Designing a nanobody against the iron donor protein CyaY

The target is the iron donor protein CyaY from Alphaproteobacteria: MNNFKEAANKTLNQIFDMVEKNYEFLEVDFEDENLKIEKDEKVFIVSVHNPTSQIWLSSPISGAHHFELINNTNDWIGTRDKNLNLIKVLEMELGSLK

The starting nanobody, numbered sequentially along its chain: QVQLQESGGGLVQPGGSLRLSCAASGSIGRIRIMGWYRQAPGKQRELVAAIRSRGRPKYADSVKGRFTISRDNAKNTVYLQMNSLKPEDTAVYYCTASLEYGSPPYWGQGTQVTVSS

A model of the two together, with the target as the first chain:
């Protein structure tokens, strides 16, 4: 059985690994049950919001985003903008910090 | 299951040095973060240093410039080099290992460091 909590945890670990592998100039850590990604004063926070079954992103570039899991896939899609994908937003924005 | 074994604690005079080691064993997947915490009598446990398999280490302000954390990924071993030790560094030092988000970290049994003349 694939539930929200398992999928969200898997996704946060995937993001941790992506940052560590592809963005060595960034700091990444698990802090207060959040995933924190930072460079100098710019701080991204990725959190799991159980009451709504969403992943929340706080971006210093694009602001707050809420993502929901699509049909037990690994795709996290913006609740306010269905064109937004969590991983793609992070790749674009973290890449811009190079 | 992960088991953490600390070593290197002891009694040392102020200004002295100690090197702590901690080896992880057991049925281990990738360990994402290894670190050291300490707890002095009557105080809350506090982070001393943490290190990922790659990247810059993180240190508590009270130990920056005096302590160095390092990690041997092939041996799943973390080290803490403690220089210029002060009486306020006296504490039980605990090794930690975090394998994944969503699971609690593993903790060692702790090793006593005493800085006293």
């Amino acid at each position: 059985m694939n539930n929200f909590k398992e999928a969200a945890n898997k996704t946060l670990n995937q993001i941790f690994d992506m940052v560590e592998k592809n963005y060595e100039f960034l700091e990444v850590d698990f802090e207060d049950e959040n995933l924190k990604i930072e460079k100098d004063e710019k701080v991204f926070i990725v959190s799991v919001h159980n009451p709504t079954s969403q992943i929340w992103l706080s971006s210093p570039i694009s602001g707050a985003h809420h993502f929901e899991l699509i049909n037990n896939t690994n795709d996290w899609i913006g609740t306010r903008d269905k064109n937004l994908n969590l991983i793609k937003v992070l790749e674009m924005e973290l890449g811009s910090l190079k | 299951q992960v088991q953490l074994q600390e070593s290197g604690g002891g009694l040392v005079q102020p200004g002295g040095s100690l090197r702590l080691s901690c080896a992880a064993s057991g049925s281990i997947g990738r360990i994402r973060i290894m670190g050291w915490y300490r707890q002095a009598p009557g105080k809350q446990r506090e982070l001393v240093a943490a290190i990922r398999s790659r990247g810059r280490p993180k240190y508590a302000d009270s130990v920056k410039g005096r302590f160095t954390i390092s990690r041997d990924n092939a041996k799943n071993t973390v080290y803490l080099q403690m220089n210029s030790l002060k009486p306020e560094d006296t504490a039980v030092y605990y090794c930690t290992a975090s394998l994944e988000y969503g699971s609690p970290p593993y903790w060692g049994q702790g090793t006593q460091v005493t800085v006293s003349s």

All structures and changes in binding described here are computed predictions, and none has been measured.

1. The first variant substitutes S to W at position 53, in the binder's CDR2. The serine hydrogen-bonds to target E20 through its side chain and its backbone. With tryptophan in place, predicted binding falls sharply, and no reliable bound arrangement emerges. The likely reason is that a bulky indole can neither fit where the serine sits nor stand in for its hydroxyl. The starting design remains the incumbent, the best design so far and the base for the next variant.

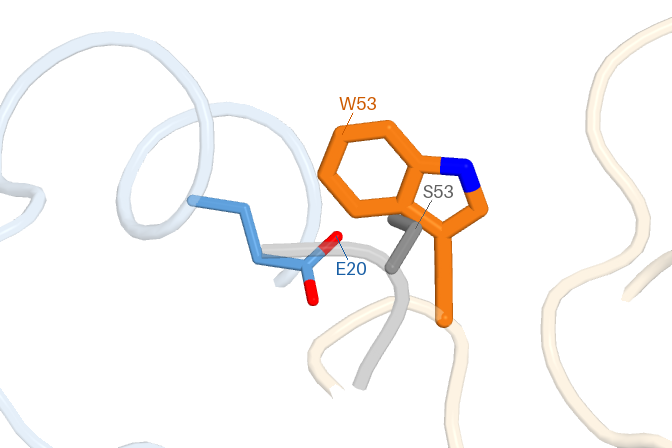
S to W at binder position 53 beside target E20, with the old side chain in gray, the new one in orange and the target in blue. In every panel, a dashed line is a polar contact in that particular model; only those that persist from model to model count as bonds in the text.

2. Next comes I to T at position 33, in CDR1, where the isoleucine rests against target F16. Applied to the incumbent, the substitution is predicted to disfavor binding strongly, and the binder's placement becomes uncertain. Threonine keeps the branched shape but is smaller and more polar, so it probably covers the phenyl ring less well. The substitution is dropped.

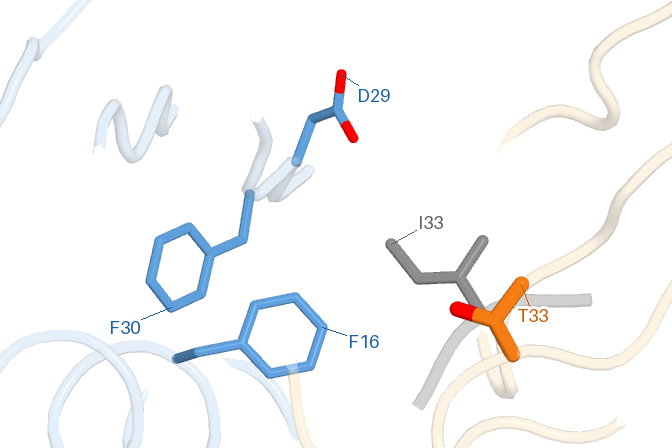
I to T at binder position 33, with target F16, D29 and F30.

3. This variant makes R to H at position 32. The CDR1 arginine lies along target N13, F16 and F30 and forms a salt bridge with target D17. Carrying histidine, the nanobody is expected to be a far weaker binder than the incumbent, and it finds no dependable position on the target. Histidine is shorter and mostly uncharged, so it plausibly cannot both span the aromatic surface and pair with the aspartate. The binder keeps R32.

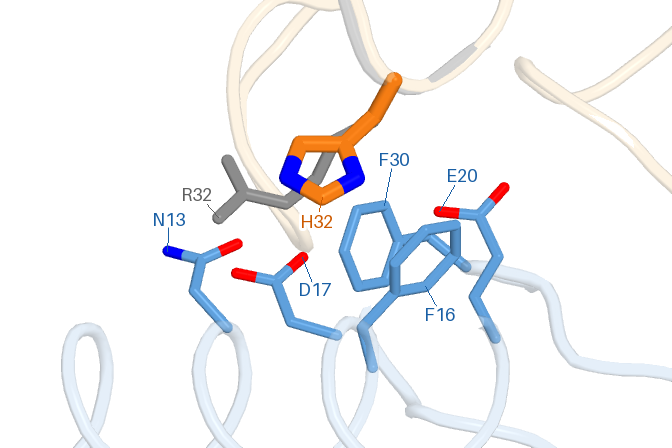
R to H at binder position 32, overlaid on the earlier design's pose, with target N13, F16, D17, E20 and F30.

4. In CDR3, the substitution is G to P at position 102, where the glycine only grazes target N9. The proline mutant looks like a large step backward in the prediction, with no trustworthy complex to inspect. So faint a contact does not explain the loss. Proline restricts the backbone and lacks an amide hydrogen, and either property may disturb the loop. Glycine stays.

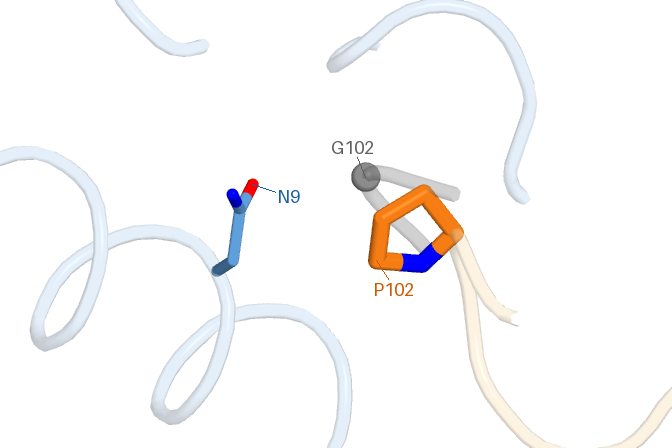
G to P at binder position 102, with target N9.

5. Back in CDR1, I to D at position 33 again replaces the isoleucine that leans on target F16. With aspartate, the binder is predicted to hold the target much less firmly, and its docking is unresolved. Burying a carboxylate against an aromatic ring is costly, and nearby target acids may repel it. Taken with the threonine result, this suggests that the position needs a nonpolar side chain. The incumbent stands.

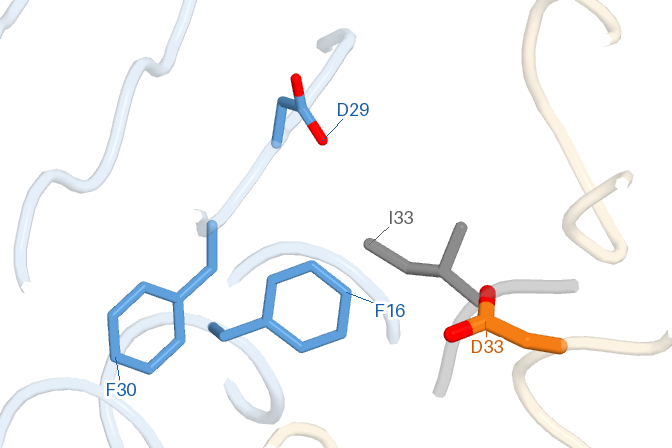
I to D at binder position 33, with target F16, D29 and F30.

6. The next substitution is E to M at position 100, a CDR3 residue in marginal contact with target N13 and F30. With methionine in place, computed binding drops steeply, and the model cannot place the binder with confidence. The glutamate's sparse contacts offer no explanation, and the variant is set aside.

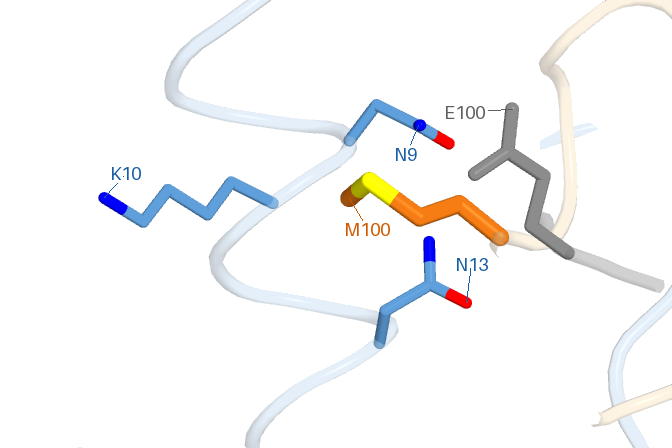
E to M at binder position 100, with target N9, K10 and N13.

7. One residue along is Y to V at position 101. The tyrosine touches target N9, L12, F30, E33 and V48 and hydrogen-bonds to the backbone of E33, while its own backbone bonds to target N13. Applied to the incumbent, the substitution favors binding in the model. Valine gives up the bond to target E33, but packs against L12, N13, F30 and E33 and keeps the backbone bond to N13. Elsewhere, binder I33 and S98 now meet target F30, and binder G102 forms a backbone-to-backbone hydrogen bond with target D32. The compact side chain probably lets the surrounding loop settle closer. This variant becomes the incumbent.

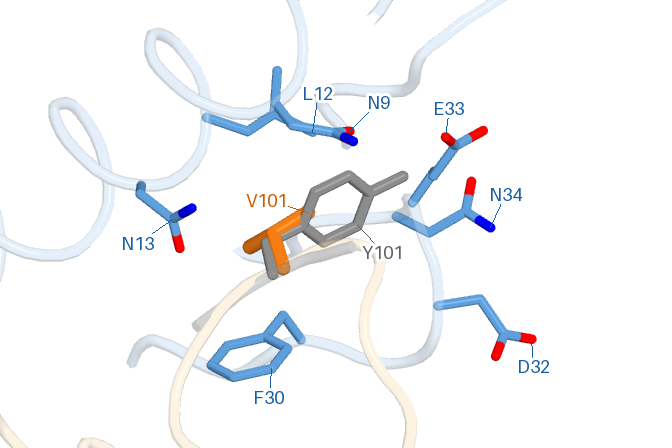
Y to V at binder position 101, with target N9, L12, N13, F30, D32, E33 and N34.

8. Now V to F at position 101 replaces the valine seated among target L12, N13, F30 and E33. Carrying phenylalanine, the nanobody is expected to bind more weakly than the incumbent. The ring reaches further, to target N9, D32, N34 and V48, but binder G102 loses its bond to target D32, and binder R52 loses its bond to the backbone of target V28. Broader packing at one residue apparently fails to repay the hydrogen bonds lost elsewhere. Valine is retained.

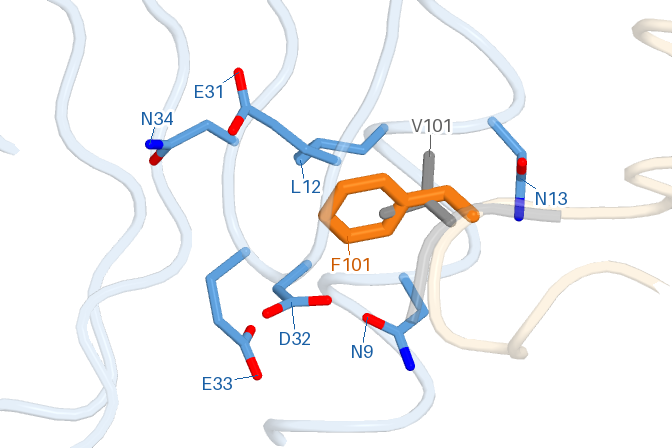
V to F at binder position 101, with target N9, L12, N13, E31, D32, E33 and N34.

9. This variant pairs E to H at position 100 with V to H at position 101. The glutamate brushes target N13 and F30, while the valine contacts those residues along with L12 and E33. In the prediction, the double mutant looks like a major setback, and it yields no credible binding mode. A polar ring may be ill suited to the valine's partly hydrophobic site, but the effects of the two substitutions cannot be separated. Neither is kept.

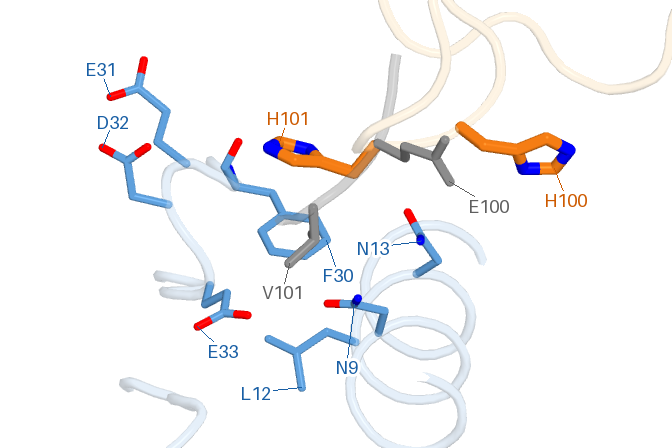
E to H at binder position 100 and V to H at position 101, with target N9, L12, N13, F30, E31, D32 and E33.

10. Another pair combines R to V at position 54 with S to E at position 98. Binder R54 lies against target E20 and E24, with a backbone hydrogen bond to the former and a salt bridge to the latter, and binder S98 sits on target F30. With both substitutions, the modelled binder holds the target far less firmly, and its orientation is in doubt. Removing a positive charge and adding a negative one is plausibly unfavorable against this acidic surface, though either change could dominate. The incumbent is unchanged.

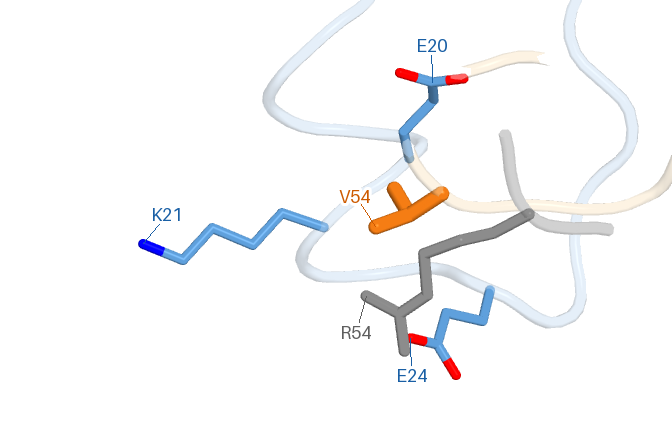
R to V at binder position 54, with target E20, K21 and E24.

11. The substitution here is E to G at position 100, removing a side chain that scarcely reaches target N13 and F30. With glycine in place, predicted binding rises. Glycine skims the same residues just as lightly, so the contacts do not account for the gain. Loss of negative charge cannot be the whole reason, because neutral methionine fares badly in the starting design. Glycine's small size or backbone freedom may ease the loop into place. The variant becomes the incumbent, carrying G100 and V101.

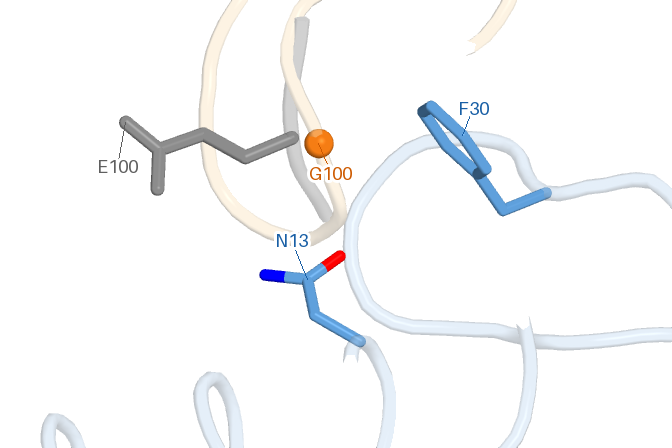
E to G at binder position 100, with target N13 and F30.

12. Next, S to A at position 98 removes the hydroxyl from the serine that abuts target F30. Applied to the incumbent, this substitution heavily disfavors computed binding and leaves no well-defined complex. The packing contact does not explain this, since alanine should suit an aromatic neighbor. The hydroxyl may help shape the loop in this design, but that is conjecture. The variant is not adopted.

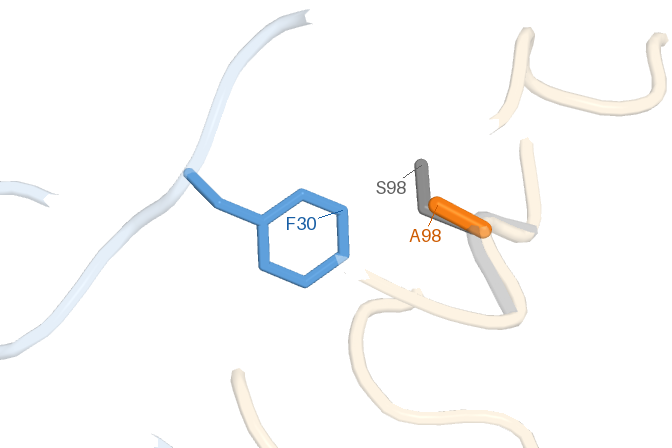
S to A at binder position 98, overlaid on the earlier design's pose, with target F30.

13. This variant joins R to L at position 52 with S to A at position 98. The CDR2 arginine presses against target F16 and V28, and the serine against target F30. Carrying both substitutions, the nanobody is predicted to be a stronger binder than the incumbent. Binder L52 contacts target F16 and E20, and A98 maintains the contact with target F30. Nearby, binder S53 regains a side-chain hydrogen bond to target E20, binder R54 meets target K21, and binder R56 bonds to the backbone of target E24. The salt bridges from R54 to target E24 and from R56 to target E27 are lost. Because alanine alone is strongly unfavorable, leucine evidently makes the difference in this pair, perhaps by letting CDR2 reseat. Leucine is not tested alone, so whether alanine helps alongside it is unknown. Both enter the new incumbent.

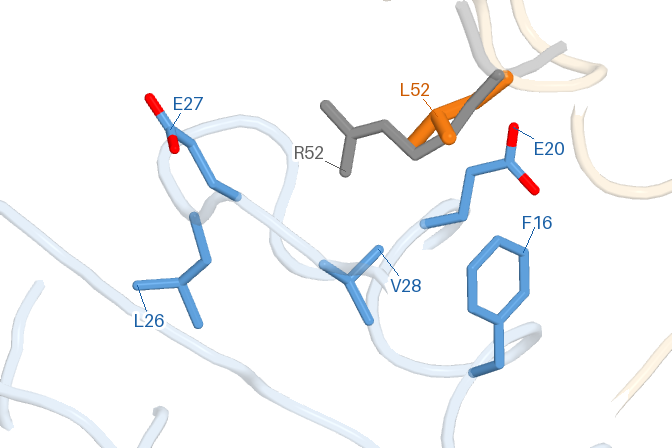
R to L at binder position 52, with target F16, E20, L26, E27 and V28.

14. On this new background comes V to F at position 101. The valine now touches target N9, L12, N13, F30 and E33, with its backbone bonded to N13. The phenylalanine mutant looks like a step backward in modelled binding. Its ring adds contacts with target N34 and L35, but the backbone bond between binder G102 and target D32 disappears again. Seeing this in two backgrounds strengthens the inference that a large ring here props the loop away from the target. Valine stays.

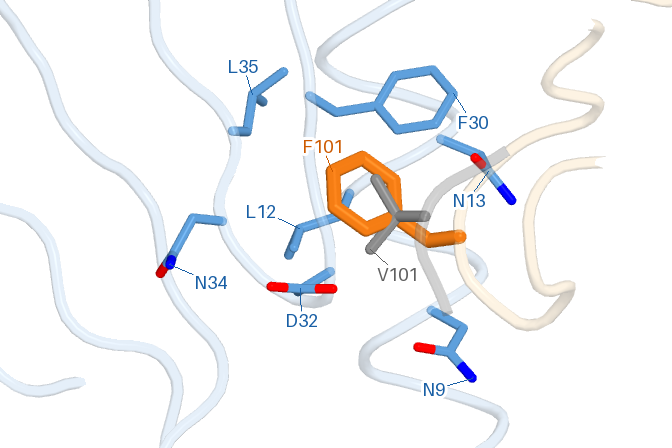
V to F at binder position 101, with target N9, L12, N13, F30, D32, N34 and L35.

15. In CDR1, R to L at position 32 replaces the arginine that stretches over target N13, F16 and F30 and pairs with D17. With leucine, the binder is expected to grip the target much less firmly, and no convincing docked structure results. Leucine offers hydrophobic surface but, like histidine, lacks arginine's reach and dependable positive charge, which this site appears to need. Arginine is kept.

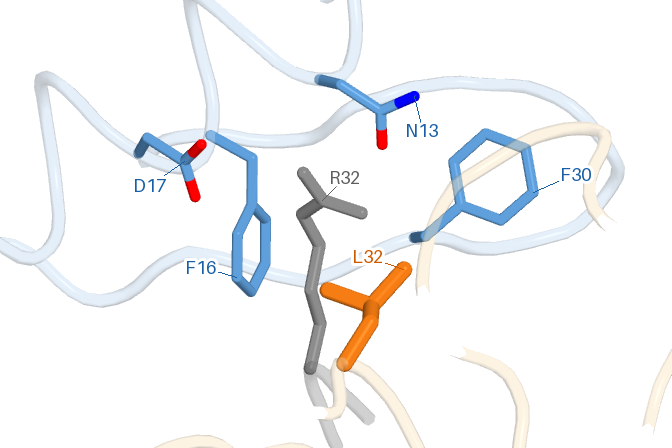
R to L at binder position 32, with target N13, F16, D17 and F30.

16. In CDR2, L to F at position 52 changes the leucine lying against target F16 and E20. With phenylalanine in place, predicted binding falls. The ring still touches target F16 but trades E20 for D29, and the backbones of binder S53 and R54 lose their hydrogen bonds to target E20. The broad, rigid side chain probably pushes the loop out of position. The incumbent keeps leucine.

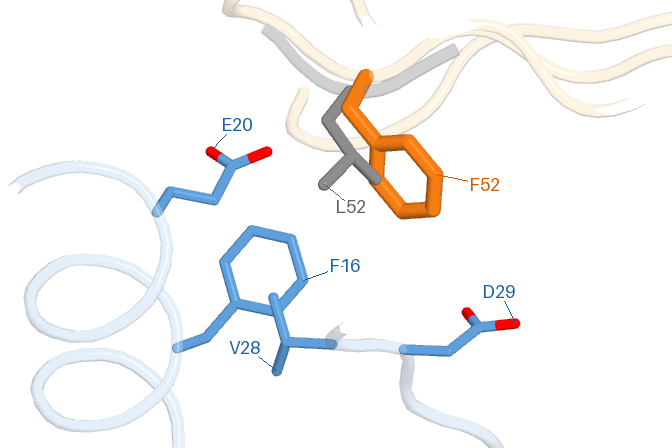
L to F at binder position 52, with target F16, E20, V28 and D29.

The best design overall is variant 13, which carries R to L at position 52, S to A at position 98, E to G at position 100 and Y to V at position 101. It is predicted to bind far better than the starting nanobody, and its interface is modelled with confidence.

Its sequence is: QVQLQESGGGLVQPGGSLRLSCAASGSIGRIRIMGWYRQAPGKQRELVAAILSRGRPKYADSVKGRFTISRDNAKNTVYLQMNSLKPEDTAVYYCTAALGVGSPPYWGQGTQVTVSS

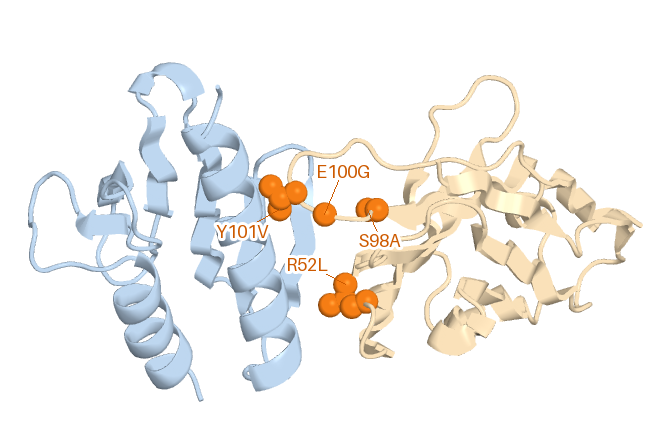
The whole final complex, with the target in pale blue, the binder in pale orange and the side chains that differ from the start as orange spheres.

Against this target, the predictions favor a binder that covers target F16 and F30 and makes polar contacts with the acidic residues around them. In CDR1, that means arginine at position 32, which lies across the rings and joins binder R30 in pairing with target D17, and nonpolar isoleucine at position 33. In CDR2, it means leucine at position 52 against target F16 and a small hydrogen-bonding serine at position 53, with the backbones of binder S53 and R54 bonded to target E20. In CDR3, it means glycine at position 100, compact hydrophobic valine at position 101, and glycine at position 102 to bond with the backbone of target D32. Alanine at binder position 98 is supported only together with L52.

The predictions disfavor histidine or leucine at binder position 32, polar or acidic residues at 33, tryptophan at 53, methionine at 100 and proline at 102. They also caution against making the binding face more negative and against aromatic rings at positions 52 and 101. At those two positions, a modest aliphatic side chain that preserves its neighbors' backbone hydrogen bonds is predicted to serve better than a larger ring.